Changing an antibody Fv against a glycoside hydrolase family 13 domain protein

Our target is a glycoside hydrolase family 13 domain protein from Verrucomicrobiota.

Target sequence: MAKQTEIPKKQAFRFTDPSAQSVQLVGDFTEWQKQAIPMHKGTGGVWTASVDLKPGMHHYLFIVDGEWCDDPECTLRVPNAYGGQNMVRKVV

Starting Fv, numbered sequentially along each chain: VH: QVQLQQSAAELARPGASVKMSCKASGYTFRSSLMHWIKQRPGQGLEWIGYIDFIEGLTEYNQKFRDKTTLTADKSSSTAYMQLSSLTSEDSAVYYCARPYSNPYWFAYWGQGTLVTVSA VL: QAVVTQESALTTSPGETVTLTCRSSTGAVTEGHFANWVQEKPDHLFTGLIGGMNRRAPGVPARFSGSLIGDKAALTITGAQTEDEAIYFCALGYNSQLVFGGGTKLTVL

Modelled complex:
């Protein structure tokens, strides 16, 4: 029986903000803020993180200096329980 | 600084439609939403819904779903609201508002557009 | 549909601490309602004060704070000033639906 669809795949996340002092990746895969993933600030204020995600749809946001923020580069979105939208990463 | 400039007051007849605009400048990247709010004279506020500037996705208060149509133009940073089949109940001031962050919905407000429906 | 209830009017004096409350018809207000507080001054001048229950945006005076008190969301003005005379609305989130309260007229004498 094939197991390809359950194998996690490395997913890169980016957020650009030179003035931010902290950026965290949060989502259904981190239990939101409970296991938030710290992102790493690189050249030009580009924050990055990599995480292994199974194929499927994953909901996420960023926490930037304590504020819950959209990913401005994400076009796939759904309403959330915060009165706004969750970003959606599709992993194939 | 976030600034929201709304279009001029509208005077309309029952049964007509009006379309108003809200142009955003100095916006933040934390949220792509524009909210719309209704205030009738001597009454409180009612949330109408929101639209995003990325894909034009909308969320409506059920009360307004058949009354209102929200659209947006990303290139001009302008959101629009159309009211259809106007009645006297639609006479109100309508505001656009933008979030500061995902759960901070109504941080920045336009000056309002007055709609008067008169026979 | 949920109804959000506020005091209709409150009176305070300069320098005093005043607390406005925001109640939900569905039960206790929790952090999951993400209370927002909005100030309306004369000529329809609206300003967002608090969002996400307790967050101030830059430029909002520190005398405004948001919290939970018992089963209600609360806006506390610590050291009220005469320019704080205004109407204050709260809003609560119920999943993707946002509901405003009726507003509290605050008089500062």
């Amino acid at each position: 029986m094939a197991k390809q669809t359950e194998i996690p795949k490395k997913q890169a996340f980016r957020f650009t903000d030179p003035s931010a002092q902290s950026v965290q990746l949060v989502g259904d895969f981190t239990e939101w803020q409970k296991q938030a993933i710290p992102m790493h600030k690189g050249t030009g204020g580009v924050w990055t993180a990599s995480v292994d995600l199974k194929p499927g749809m994953h909901h996420y946001l960023f926490i930037v200096d304590g504020e819950w923020c959209d990913d401005p580069e994400c076009t796939l979105r759904v309403p959330n329980a915060y009165g706004g939208q969750n970003m959606v990463r599709k992993v194939v | 600084q976030v600034q929201l400039q709304q279009s001029a007051a509208e005077l309309a007849r029952p049964g007509a439609s009006v379309k108003m605009s809200c142009k955003a400048s100095g916006y933040t990247f934390r949220s792509s939403l524009m909210h719309w709010i209704k205030q009738r004279p001597g009454q409180g506020l009612e949330w109408i819904g929101y639209i995003d500037f990325i894909e034009g996705l909308t969320e409506y208060n059920q009360k307004f779903r058949d009354k209102t149509t929200l659209t947006a133009d990303k290139s001009s940073s302008t959101a629009y609201m159309q009211l259809s089949s106007l009645t006297s109940e639609d006479s109100a001031v309508y505001y656009c508002a933008r979030p500061y962050s995902n759960p901070y919905w109504f941080a920045y407000w336009g000056q309002g557009t007055l709609v008067t429906v008169s026979a | 549909q949920a109804v959000v209830t506020q005091e209709s009017a409150l009176t305070t004096s300069p320098g005093e601490t005043v607390t406005l409350t925001c109640r939900s018809s569905t039960g206790a207000v929790t952090e999951g309602h993400f209370a927002n507080w909005v100030q309306e001054k004369p000529d329809h001048l609206f300003t967002g004060l608090i969002g996400g229950m307790n967050r101030r945006a830059p430029g909002v005076p520190a005398r405004f704070s948001g919290s939970l008190i018992g089963d209600k969301a609360a806006l506390t003005i610590t050291g009220a000033q005469t320019e704080d005379e205004a109407i204050y609305f709260c809003a609560l989130g119920y999943n993707s639906q946002l509901v405003f309260g009726g507003g509290t007229k605050l008089t500062v004498l």

Every structure and binding outcome here is a computer prediction, not a laboratory measurement.

Step 1. The heavy-chain Y50→S + Y100→K variant looks, in the prediction, like a far worse binder than the starting design, which remains our incumbent. The lysine forms a salt bridge with target E67, where tyrosine only packed. But serine loses Y50's hydrogen bond to the target's G84 backbone and its packing against Q85. Heavy-chain N102 also loses hydrogen bonds to target D70, N80 and Q85. These losses probably outweigh the new charge pair.

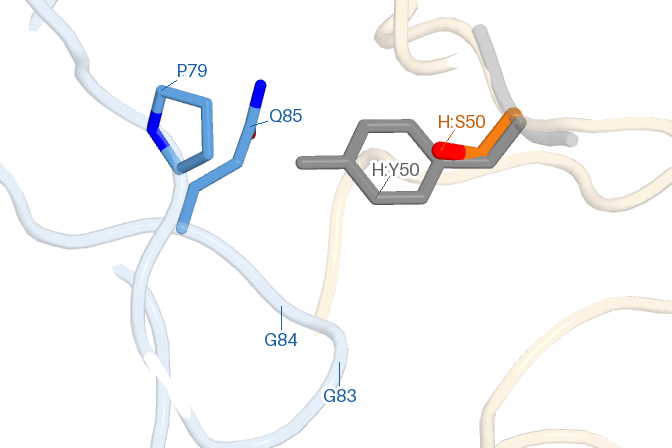
Heavy-chain Y50→S beside target G84 and Q85, with the old side chain gray, the new one orange and target residues blue. Throughout, dashed lines are the polar contacts of just the one model drawn; the text follows the consensus of the predictions, so the two can differ.

Step 2. Heavy-chain L33→V + P103→I is expected to strengthen the complex. Valine rests against target Q85, as leucine did. Proline only grazed target W68, whereas isoleucine packs against it, and neighboring heavy-chain N102 now reaches target L61. Better hydrophobic packing is a plausible reason, though we cannot credit either change alone. Both carry forward.

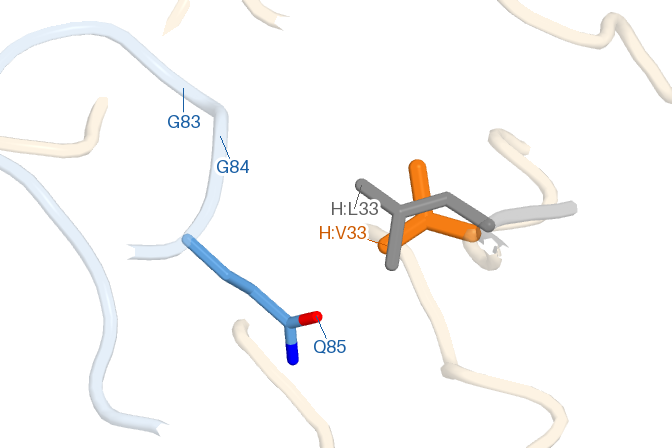
Heavy-chain L33→V with target G83, G84 and Q85.

Step 3. Following heavy-chain S31→T + N102→A, predicted binding is sharply reduced. Threonine makes fuller contact with target D70. Alanine keeps the backbone hydrogen bond and packing with target W68, but loses L61 and has no amide to bond with D70, N80 and the Q85 backbone. That missing network is the likely cost, and the incumbent stays.

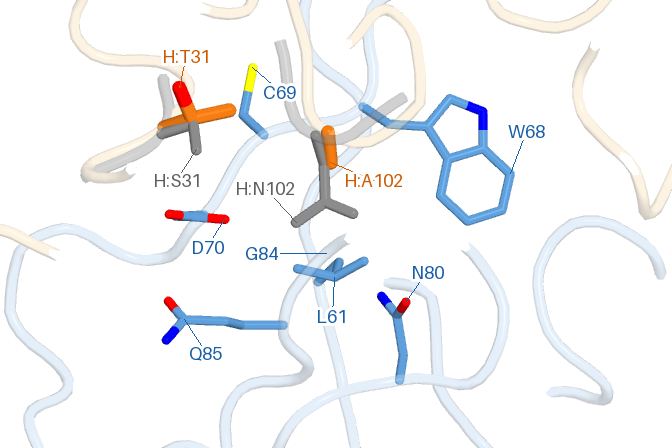
Heavy-chain S31→T + N102→A among target W68, D70, N80 and Q85.

Step 4. The heavy-chain D52→S + I54→Q variant is modelled as a much poorer binder than the incumbent and is dropped. In the incumbent, the aspartate hydrogen-bonds to target Q85 and the isoleucine lies against target T75 and R77. The variant cannot be placed reliably, so we can only suspect that these contacts suffer.

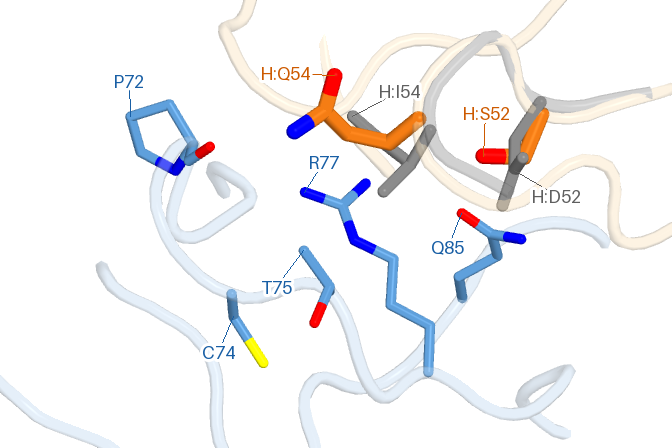
Heavy-chain D52→S + I54→Q, laid onto the incumbent's pose, near target T75, R77 and Q85.

Step 5. Heavy-chain L57→N is expected to make the complex stronger, and it joins the incumbent. Leucine packed against target R77, while asparagine only brushes R77 and Q85. A smaller, polar residue may suit these polar neighbors, but the contacts themselves do not explain the gain.

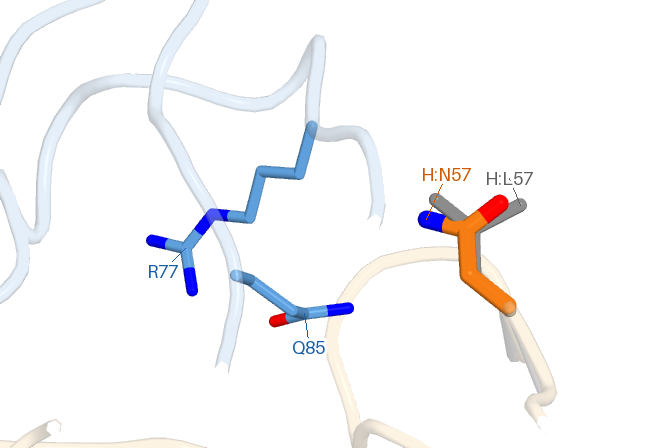
Heavy-chain L57→N beside target R77 and Q85.

Step 6. With heavy-chain S31→H, computed binding falls steeply. Serine hardly met target D70, and histidine settles against target C69. Heavy-chain R30 leaves C69 for target F15 and D17, and heavy-chain S32 loses its backbone hydrogen bond to D70. The bulky ring seems to unseat this loop, so serine stays.

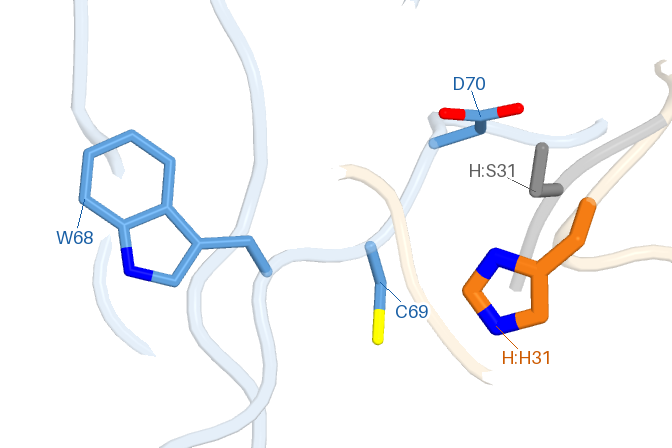
Heavy-chain S31→H with target W68, C69 and D70.

Step 7. The heavy-chain S101→T + N102→Q variant looks like a far weaker binder in the prediction. Threonine packs against target E67, and glutamine keeps all of asparagine's hydrogen-bond partners. Around them, however, heavy-chain S32, Y100 and I103 lose their respective interactions with target R77, E67 and W68. Perhaps the larger pair fits only by displacing its neighbors. Neither change is kept.

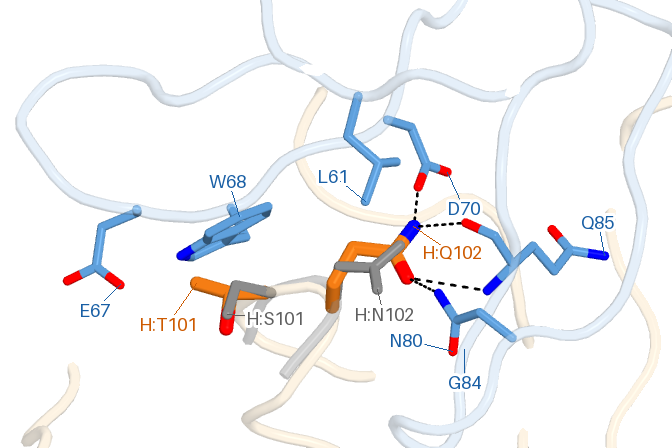
Heavy-chain S101→T + N102→Q among target E67, W68, D70 and N80.

Step 8. Light-chain R55→Q is expected to weaken the complex greatly, so arginine remains. It lies against target G66 and forms a salt bridge with E67, which neutral glutamine cannot do. Lost charge pairing may contribute in this design, but without a dependable structure for the variant, the cause is uncertain.

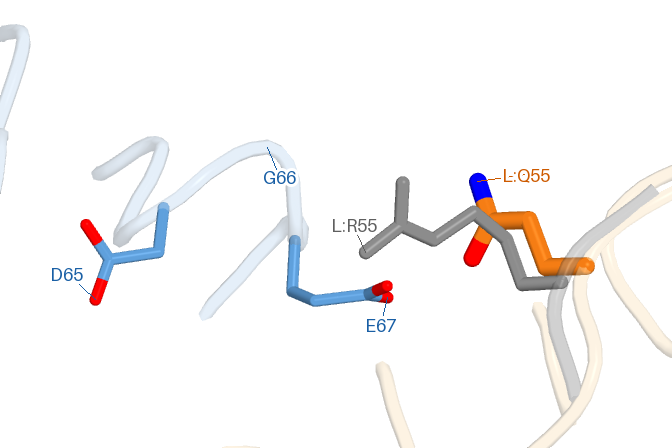
Light-chain R55→Q near target D65, G66 and E67.

Step 9. Following light-chain N95→D + L98→G, predicted binding is much reduced, and the incumbent stands. There, N95 shares a backbone hydrogen bond with target A81, and L98 rests on target G83. The variant has no trustworthy placement. The added charge, the missing leucine side chain or both could be responsible.

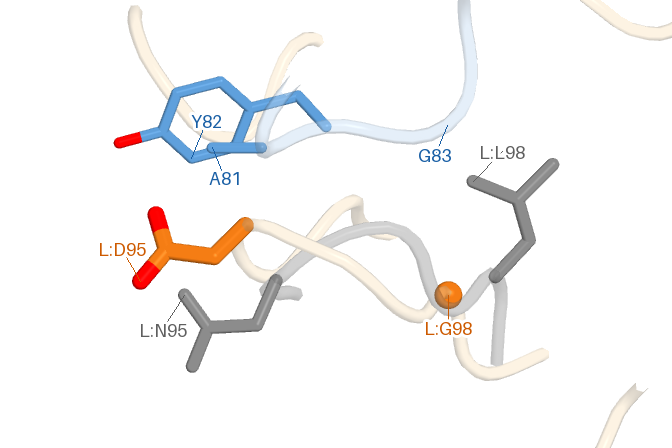
Light-chain N95→D + L98→G, overlaid on the incumbent's pose, with target A81, Y82 and G83.

Step 10. The light-chain F34→A + G93→A variant is modelled as a better binder and becomes the incumbent. Packing against target Y82 passes from the phenylalanine ring to the new methyl group at position 93, while light-chain N95 loses its backbone bond to target A81. The changes may be complementary, one making room for the tyrosine and the other supporting it.

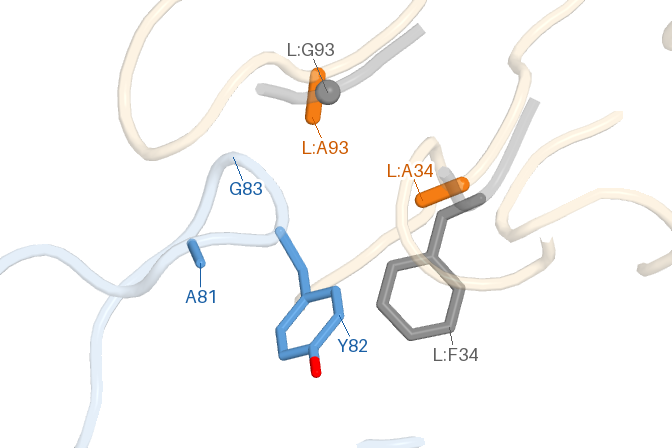
Light-chain F34→A + G93→A around target A81, Y82 and G83.

Step 11. Heavy-chain S101→T + W105→S is expected to weaken the complex severely and is set aside. The variant's binding geometry is uncertain. In the incumbent, S101 scarcely meets the target, whereas W105 covers target Y82 and G83 and hydrogen-bonds to the Y82 backbone. Losing that large ring is the likelier cause, although S101→T is never tested alone.

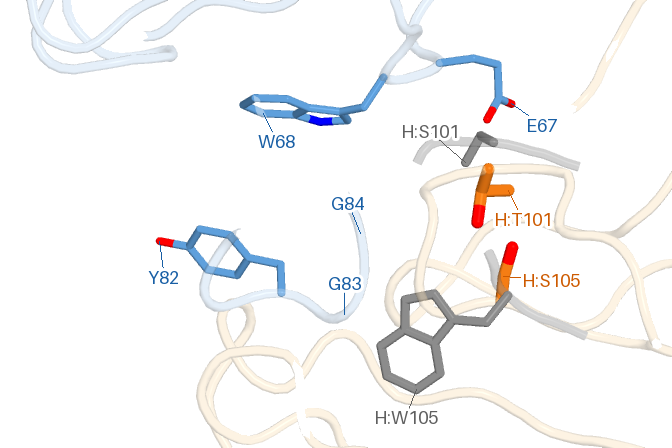
Heavy-chain S101→T + W105→S, laid onto the incumbent's pose, with target E67, W68, Y82 and G83.

Step 12. After heavy-chain R30→G + I54→L, computed binding is reduced, and neither change carries forward. Glycine keeps the backbone hydrogen bond with target D70 but gives up arginine's packing against C69. Leucine retains target R77 but loses T75, and heavy-chain F29 shifts from target F15 to V64 and E67. Thinner packing at both changed positions could explain the decline.

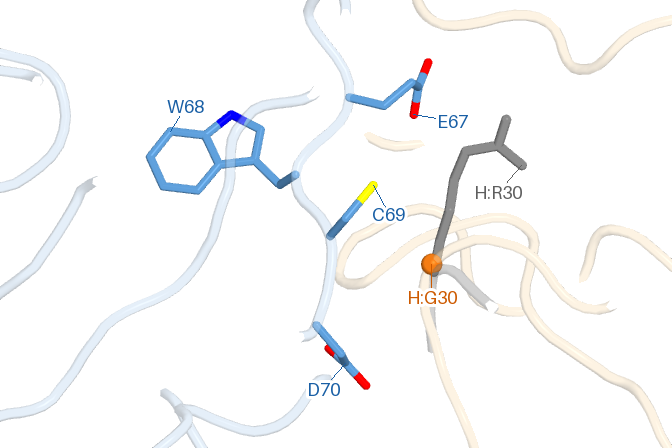
Heavy-chain R30→G beside target C69 and D70.

Step 13. The variant with heavy-chain R30→E + light-chain L98→I is predicted to bind far less well than the incumbent, which stays. The original residues contact target C69 and G83, respectively, but their replacements cannot be located with confidence. Glutamate might be repelled by acidic target residues such as D70, or isoleucine's different branching might fit poorly.

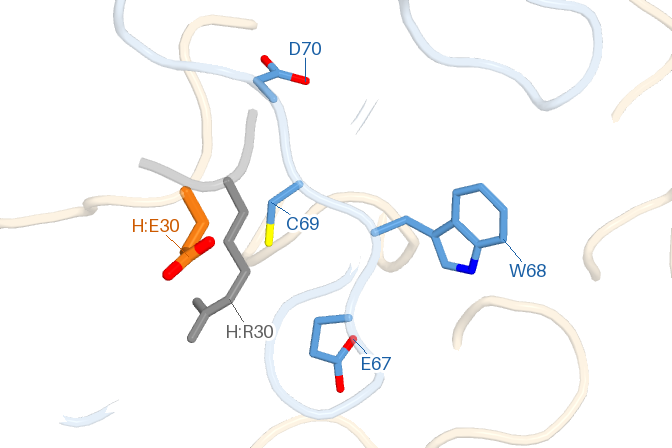
Heavy-chain R30→E, overlaid on the incumbent's pose, near target E67, C69 and D70.

Step 14. Heavy-chain F29→Y + light-chain R55→G is expected to leave the complex about as strong as before, so the incumbent holds. Tyrosine keeps the packing against target F15 and adds a hydrogen bond to D17. Glycine gives up target G66 and the E67 salt bridge. Gain and loss may cancel, or that bridge may matter less than step 8 suggests.

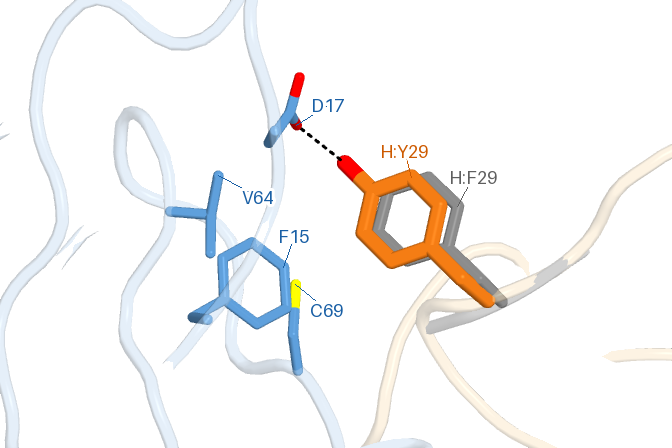
Heavy-chain F29→Y with target F15 and D17.

Step 15. Following heavy-chain I54→Q + N57→W, predicted binding is reduced, and the pair is dropped. Glutamine keeps target R77 but trades packing against T75 for a hydrogen bond to the P72 backbone. Where asparagine made only glancing contact, tryptophan bonds to the target's T75 backbone and lies against L76 and R77. These added contacts do not explain the decline, though step 5 also favors less bulk at position 57.

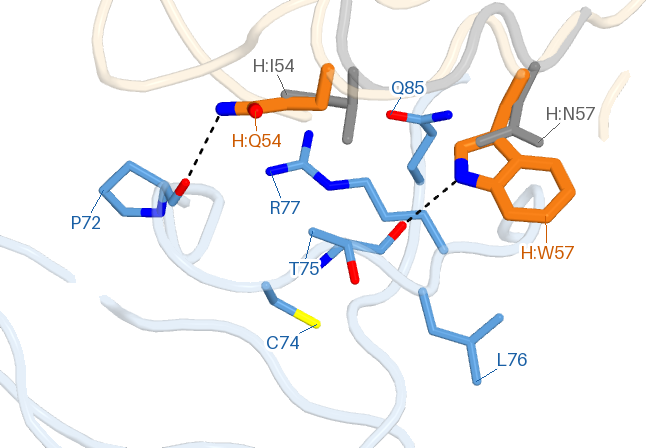
Heavy-chain I54→Q + N57→W among target P72, T75, L76 and R77.

The best design overall is therefore the incumbent from step 10, carrying heavy-chain L33→V + L57→N + P103→I and light-chain F34→A + G93→A. It is predicted to bind far better than the start, with a confidently modelled interface.

Its sequence: VH: QVQLQQSAAELARPGASVKMSCKASGYTFRSSVMHWIKQRPGQGLEWIGYIDFIEGNTEYNQKFRDKTTLTADKSSSTAYMQLSSLTSEDSAVYYCARPYSNIYWFAYWGQGTLVTVSA VL: QAVVTQESALTTSPGETVTLTCRSSTGAVTEGHAANWVQEKPDHLFTGLIGGMNRRAPGVPARFSGSLIGDKAALTITGAQTEDEAIYFCALAYNSQLVFGGGTKLTVL

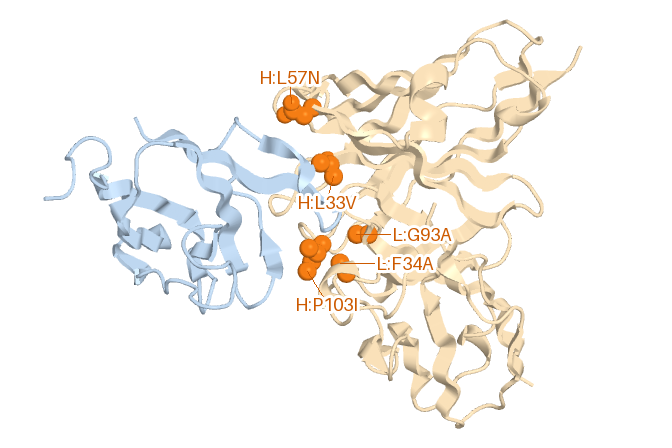
The final complex, with the target pale blue, the binder pale orange and side chains that differ from the start as orange spheres.

So what does this target want? The predictions favor a compact amide at heavy-chain 102, bonding to target D70, N80 and Q85, beside a hydrophobic residue at 103 for target W68. They favor keeping the aromatic heavy-chain Y50 and W105, which both pack and hydrogen-bond along target residues 82 to 85. Heavy-chain R30, S32 and D52 supply further hydrogen bonds, and V33 and I54 supply aliphatic packing. On the light chain, the preferred set is alanine at 34 and 93 around target Y82, leucine at 98, and arginine over glutamine at 55.

The predictions argue against bulk at heavy-chain 31 and 57, trimming Y50, N102 or W105, enlarging 101 and 102 together, and possibly an acid at 30. Most of these preferences come from paired changes, so they are firmer for the combinations than for any one residue.